Q: The target is a Pseudomonadota SMI1/KNR4 family protein, and the binder is a 68-residue minibinder.

Target: MSNIFLYNLPILPNGFAFPKSYVDTVKNNNIIHIEPWSFLCQDIGMSLSYYGSMLIKYTNHPLIPFAIANDQSGFFNDGYIILACFDGNDTSGDPKVYFHDYGYNGEEPSWENRYHLDNFLTWFELAKAESAQYKAERSELDLVKY

Starting design: NNPVTEILELIAELRQTGKISAQERHEFIKELGEIVRRLQQAEDEDEREEAQEAMDDLIDRLEERRNR

Folding the sequences together gives this model.
């Protein structure tokens, strides 16, 4: 059992609701192991800090960060932080997932052209596959170093 | 009640009543998160005290805006 912060306070965009699939996933305390991804709901300070940062950056299109990859080994995303965020303008109850990549230095695309995933479950399957690949690469590197 | 919850409710109240701008609300949310991280990560009493002082200052600034 751990306390989780689901932004159930008056700071969420009007009409936004966390998808049931996400809520069910993070309330399952047994297995949330998708390194290098971790769920932000386990850390209220990081949740609020990154949410505030996204609100400042994307003033008219609020992004609600729910997962972070901050890979100190450098294998994932060259060690740059990347956030997975719900689309705060998506009121469907199963919002799209956008990313904010602190390593990106190109021009920001329009929202119509910005990469996104259909919903949390789509992201979660990709995150699990990425995690499996990440863990395999880490294990292989450790063997070579010995 | 959770003090962070009370502060977030105050930020929301100030925005709803027009006493802070949308930009100021975003900055207050970010600042609150950063202070909470400092409290969680404090390694000694000096760091904890500095983070607590930052929290007290944030609360004072929010209450000052409420009273304008």
């Amino acid at each position: 059992m751990s306390n989780i912060f689901l932004y159930n306070l008056p700071i969420l965009p009007n009409g936004f609701a966390f998808p049931k699939s996400y809520v069910d996933t993070v309330k399952n305390n047994n297995i949330i192991h998708i390194e290098p991804w971790s769920f932000l709901c386990q850390d209220i300070g990081m949740s609020l800090s990154y949410y505030g940062s996204m609100l400042i950056k994307y003033t008219n299109h609020p992004l609600i960060p729910f997962a972070i990859a901050n890979d100190q080994s450098g294998f994932f995303n060259d060690g740059y932080i990347i956030l997975a965020c719900f689309d705060g303008n998506d009121t469907s109850g199963d919002p799209k997932v956008y990313f904010h990549d602190y390593g990106y230095n190109g021009e920001e695309p329009s929202w119509e052209n910005r990469y996104h995933l259909d919903n949390f479950l789509t992201w979660f399957e990709l995150a699990k596959a990425e995690s499996a690949q990440y863990k395999a690469e880490r294990s292989e590197l450790d063997l070579v170093k010995y | 009640n959770n003090p962070v919850t009370e502060i977030l409710e105050l930020i929301a109240e100030l925005r709803q009543t027009g006493k802070i701008s949308a930009q100021e609300r975003h900055e207050f949310i970010k600042e609150l998160g950063e202070i909470v991280r400092r409290l969680q990560q404090a390694e000694d009493e000096d760091e904890r005290e500095e983070a607590q002082e930052a929290m007290d200052d944030l609360i004072d600034r929010l209450e000052e805006r409420r009273n304008r």

How does the design sit?

A: All structures and binding outcomes here are model predictions, not experimental findings. In the binder's first helix, V4 meets target I44, while T5, L8, E9 and A12 lie along the target loop bearing F5, L9, P10 and I11. The second helix follows the target helix from G45 to I56, with binder I29 and L32 against target L48. Binder R25 and H26 hydrogen-bond to the backbone of target I11 and L55, respectively.

Q: Give a verdict on H26V with E34S: tighter, looser or the same?

A: Much looser, by prediction. Binder H26 leans on target L55 and bonds to its backbone, while E34 only grazes target S49. Valine cannot make that bond, but the variant has no reliable placement, so the cause is uncertain.

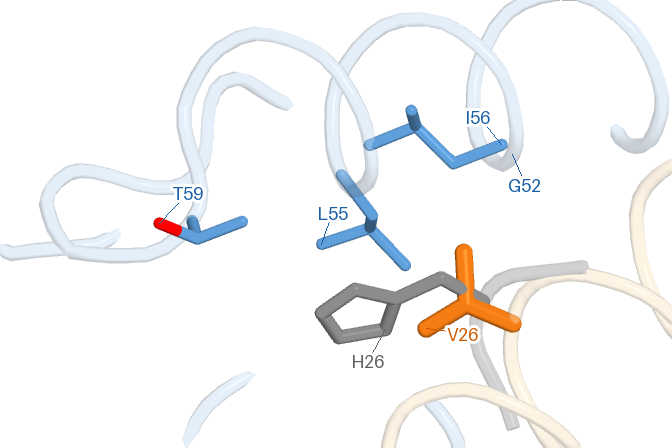
Binder H26V near target G52, L55, I56 and T59, with the old side chain gray, the new one orange and target residues blue. Here and below, any dashes link polar atoms that lie close in one sampled model; the discussion ignores those that don't recur across predictions.

Q: I'm deciding whether to order E34K with R37L. Better or worse than the parent, the best design so far?

A: Worse; predicted binding drops sharply, with no dependable pose. Binder R37 lies over target G45 and M46, and leucine lacks its reach and polar tip. E34K also reverses a charge beside target S49, so either could be responsible.

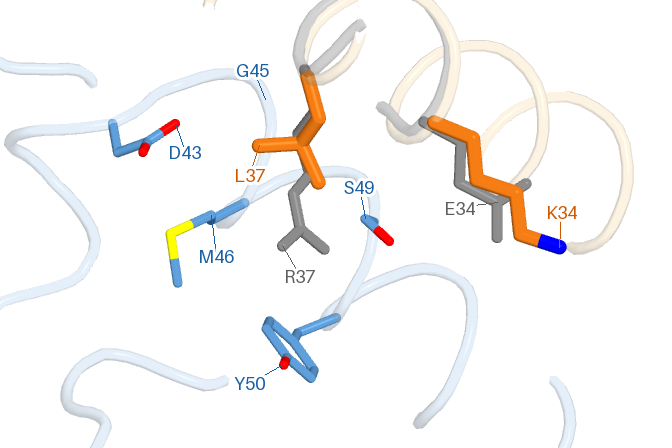
E34K and R37L laid onto the parent's pose, near target G45, M46 and S49.

Q: Claim: Q23R with R25Q makes a better binder. Agree or disagree?

A: Agree, it is predicted to bind better and becomes the parent. Binder position 23 skims target I56 before and after, while Q25 gives up arginine's backbone bond and just brushes target I11. These contacts don't explain the gain, though that bond appears dispensable.

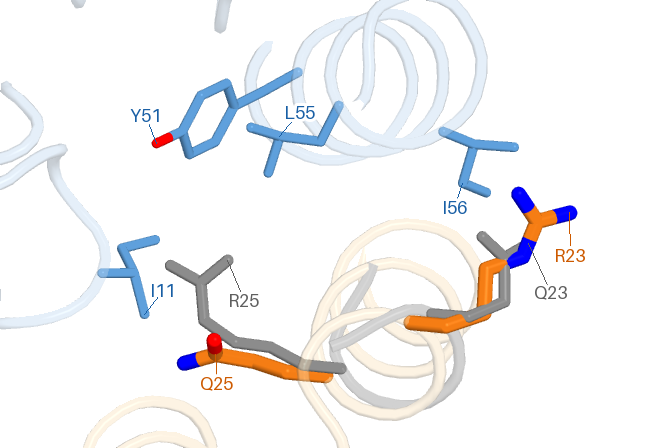
Q23R and R25Q near target I11, Y51, L55 and I56.

Q: Does R23I with E27P help or hurt?

A: It hurts badly in the prediction. Binder position 23 shifts its faint contact from target I56 to T59, and position 27 stays marginally against I56. Proline lacks a backbone NH and may disrupt the second helix, though it isn't tested alone.

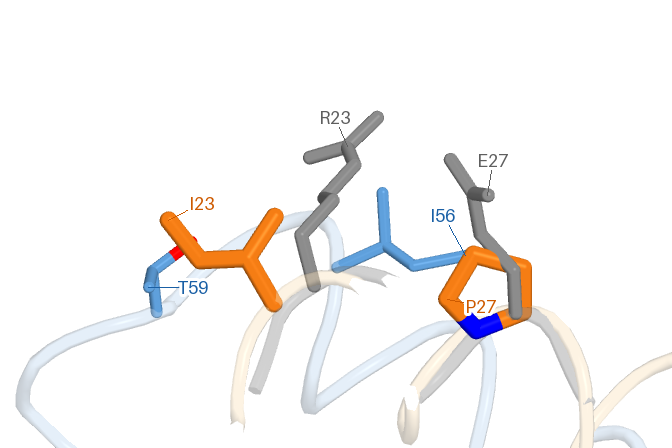
R23I and E27P near target I56 and T59.

Q: Your verdict on R23L with G33Y?

A: Far looser is the prediction, and no clear binding mode emerges. Binder R23 only skims target I56, but G33 faces target G45, L48 and S49. Glycine lets helices approach closely, and a tyrosine ring would plausibly force them apart.

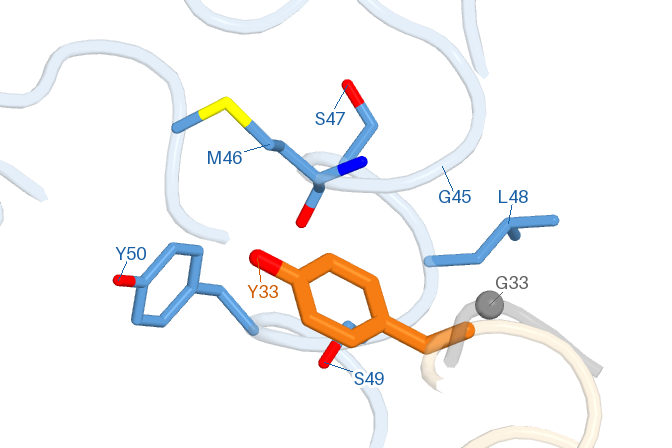
G33Y laid onto the parent's pose, near target G45, L48 and S49.

Q: Would E34Q with R37Y be a better or worse order than the parent?

A: Worse; expected binding drops. Binder Q34 still grazes target S49, and Y37 keeps G45 and M46 while adding D43. Target I56 gains binder H26 but loses K30. Removing a positive charge near acidic D43 may matter, but the contacts give no clear cause.

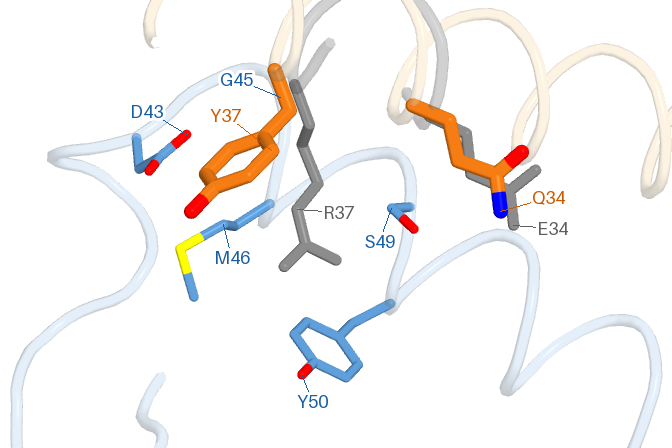
E34Q and R37Y near target D43, G45, M46 and S49.

Q: Claim: V4Y with G33L improves on the parent. Agree?

A: Disagree; it is computed to bind far worse, without a trustworthy pose. Both mutations add bulk, at binder position 4 against target I44 and at 33 against the target helix. Crowding at 33 would fit the G33Y result, though Y4 could also interfere.

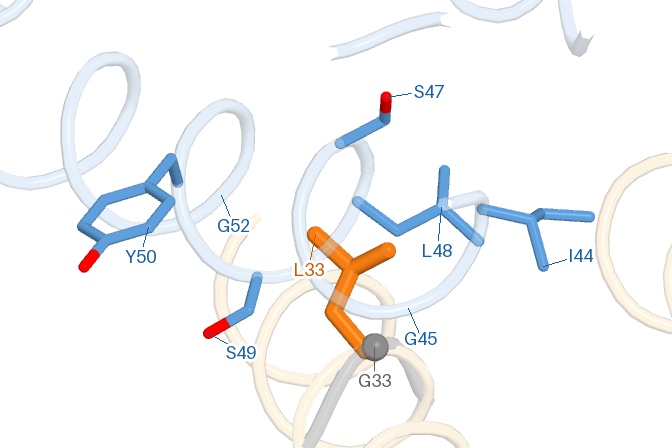
G33L laid onto the parent's pose, near target G45, L48 and S49.

Q: Does L8M with E34V help or hurt?

A: It hurts greatly, as modelled. Binder M8 keeps leucine's contacts with target L9, I11 and L48 and adds F5. V34 still brushes target S49, and binder K30 gains a hydrogen bond to target S53. Nothing there explains the drop, although methionine's flexibility or valine's low helix propensity might contribute.

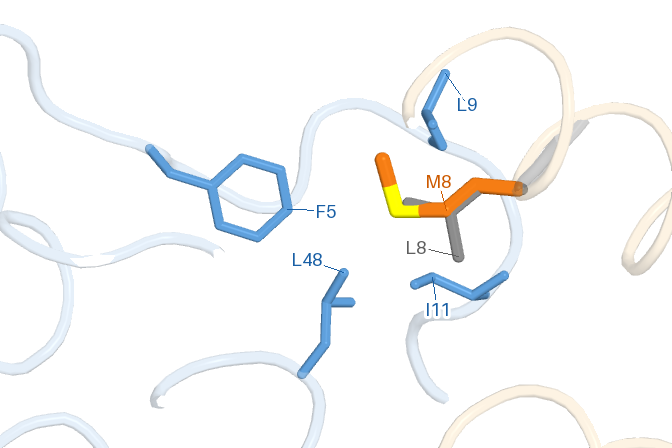
L8M among target F5, L9, I11 and L48.

Q: V4T with Q25F: tighter, looser or the same?

A: Tighter by prediction, so both mutations carry forward. Binder T4, similar in shape to valine, keeps target I44. F25 rests against target I11, which glutamine hardly reached, and binder I29 moves from I11 to target Y51. Covering a hydrophobic residue with a ring is a plausible benefit, but neither mutation is isolated.

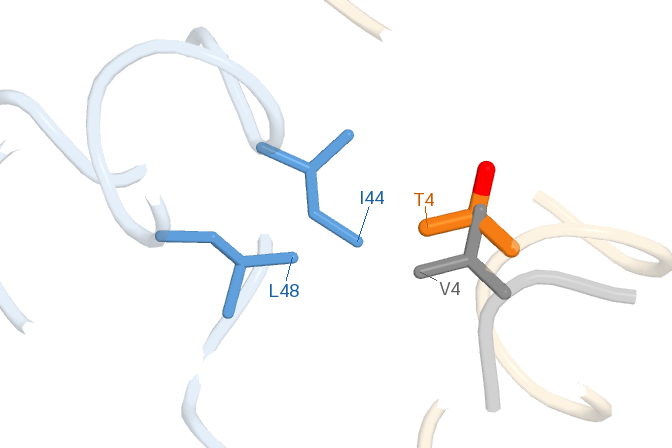
V4T near target I44 and L48.

Q: I'm considering ordering L8I with G33P. Better or worse?

A: Worse; modelled binding collapses and the placement is uncertain. Binder L8 nestles among target F5, L9, I11 and L48, where isoleucine's earlier branch may fit poorly. Proline at 33 could both bend the binder helix and crowd the target's.

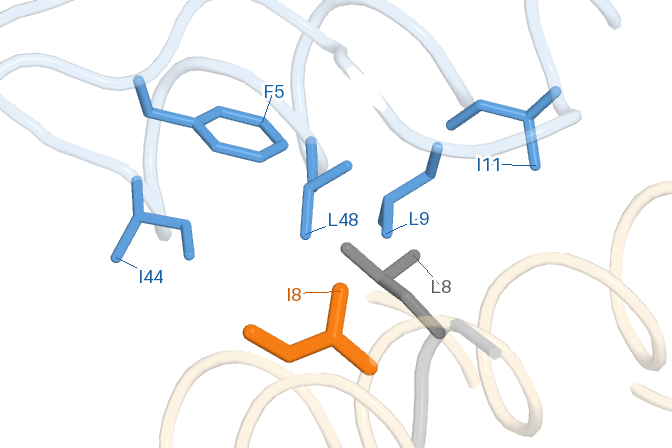
L8I near target F5, L9, I11 and L48.

Q: Claim: H26G with Q40K beats the parent. Agree or disagree?

A: Agree, it binds better in the model and is the new parent. Binder K40 forms a salt bridge with target D43, which glutamine only grazed. G26 sits lightly by target G52, L55 and I56, and binder F25 picks up L55, where histidine had rested. Binder I29 trades target Y51 for G52, and K30 loses target S53. The charge pair, the extra room or both may account for the gain.

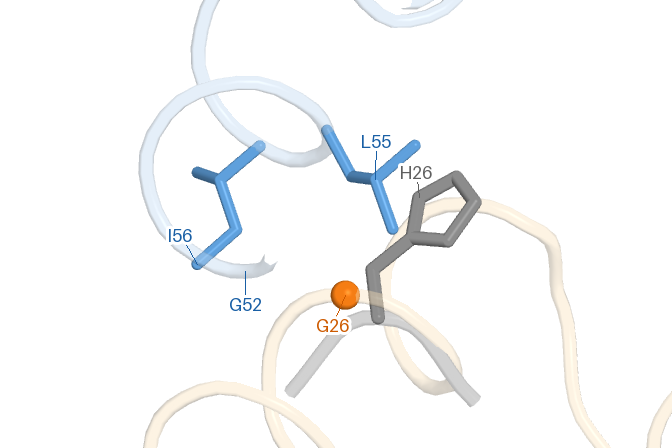
H26G near target G52, L55 and I56.

Q: Does Q16K with K30F help or hurt?

A: Neither; predicted binding is about level, so the parent stays. Binder position 16 loses its faint touch on target P10. F30 keeps target G52 but exchanges I56 for S49, and binder G33's backbone gains a hydrogen bond to S49. These changes may offset one another.

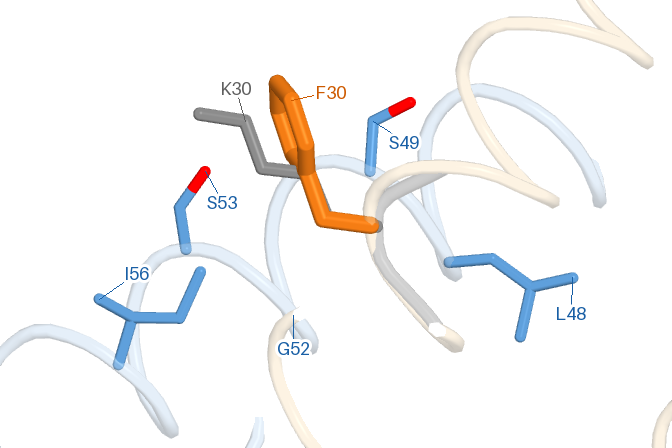
K30F near target S49, G52, S53 and I56.

Q: What is the verdict on Q16R with R23L?

A: About the same, by prediction, and neither is kept. Binder R16 has no lasting target contact, whereas glutamine brushed P10. L23 settles against target I56 more fully than arginine, without a net benefit. That tolerance points to G33Y as the likelier problem in the earlier R23L pair.

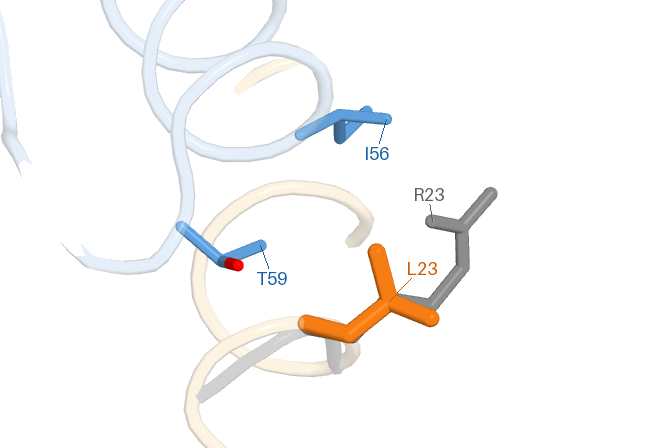
R23L near target I56 and T59.

Q: If I order F25M with R37Q, should I expect better or worse binding?

A: Neither, it is computed to be about the same, and the parent stands. Binder M25 meets target I11 and L55 more lightly than the ring does. Q37 keeps target G45 and M46 and hydrogen-bonds to S49. Binder R23 also bonds to the backbone of target I56, and I29 regains target Y51. The additions may make up for thinner hydrophobic cover.

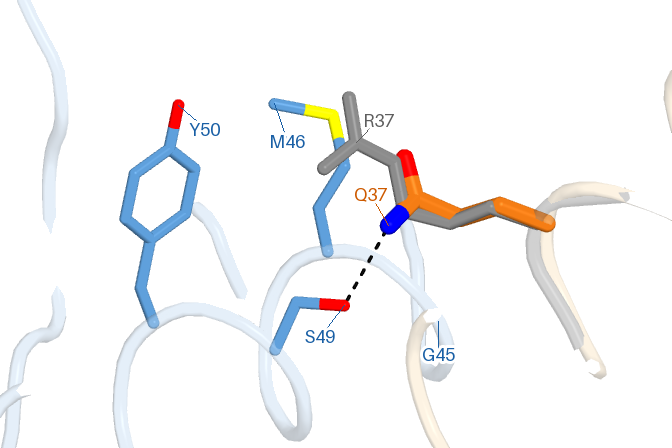
R37Q near target G45, M46, S49 and Y50.

Q: Claim: R23A with G33A is a better binder. Agree?

A: Disagree; it is predicted to bind far worse. Binder A23 still skims target I56, while A33 presses against target L48 and S49. Binder I29 gains target Y51 and K30 bonds to target S53, but binder L8, L32 and V36 lose target F5, L48 and G45, respectively. This suggests that even a methyl group at 33 props the helices apart.

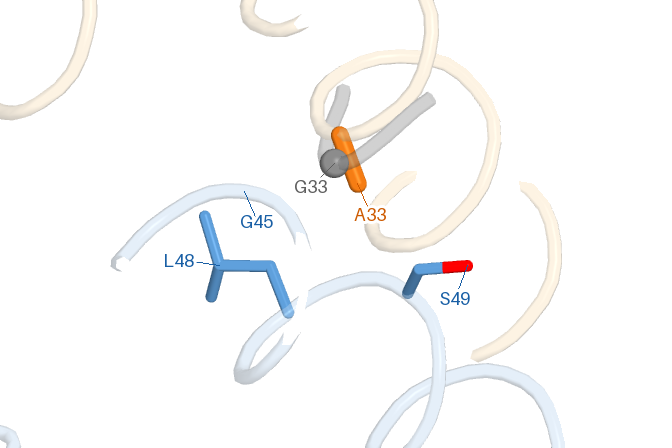
G33A near target G45, L48 and S49.

Q: Does E9F with G26N help or hurt?

A: It hurts severely in the model, which finds no convincing pose. Binder E9 lies against target L9, where a ring may not fit. Asparagine at 26 refills the space beside target L55, possibly crowding F25. The two effects can't be separated.

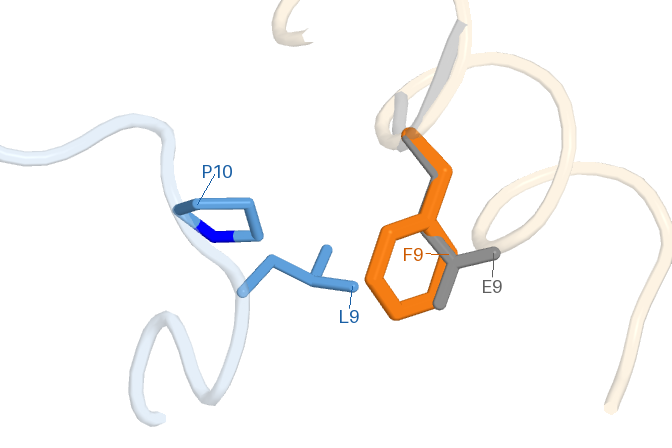
E9F laid onto the parent's pose, near target L9 and P10.

Q: And L8E with I29G: tighter, looser or the same?

A: Far looser, as predicted, with no settled placement. Binder E8 would put a charge among hydrophobic target F5, L9, I11 and L48. G29 removes the side chain covering target L48 and G52. Either could undermine the interface's hydrophobic core.

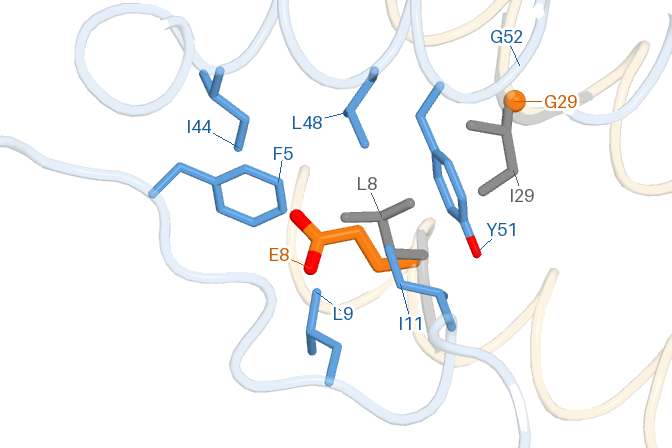
L8E and I29G laid onto the parent's pose, near target F5, L9, I11, L48 and G52.

Q: Which design is best overall?

A: The one carrying V4T, Q23R, R25F, H26G and Q40K. It is predicted to bind far better than the start, with a confidently modelled interface.

Final design: NNPTTEILELIAELRQTGKISAREFGEFIKELGEIVRRLKQAEDEDEREEAQEAMDDLIDRLEERRNR

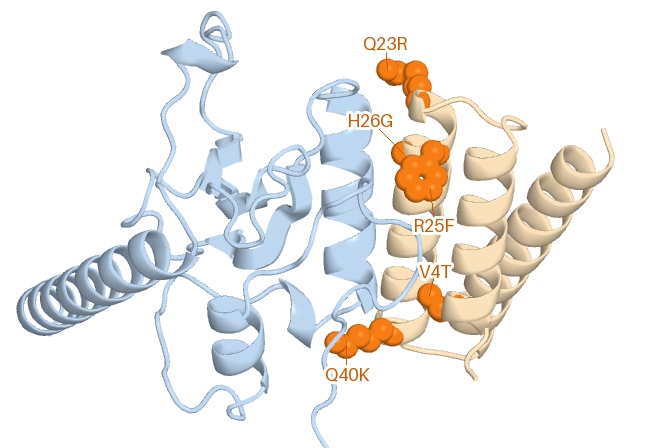
The whole final complex, with the target pale blue, the binder pale orange and side chains that differ from the start as orange spheres.

Q: What does this target want from a binder?

A: The predictions favor hydrophobic cover for target F5, L9, I11, L48 and L55, supplied by binder L8, F25, I29 and L32. They favor glycine at binder 33, where the helices meet, and accommodate it at 26. Near target I44, G45 and M46, the best design has a compact T4, V36 and a long, polar R37, with K40 pairing with target D43. Binder positions 16, 23 and 30 look more tolerant.

The predictions argue against any side chain at 33, proline within the second helix, replacing L8, or stripping away I29. Valine or asparagine at 26, leucine or tyrosine at 37, and replacements of E34 also appear only in designs predicted to bind worse. Because every trial pairs mutations, these individual preferences remain inferences.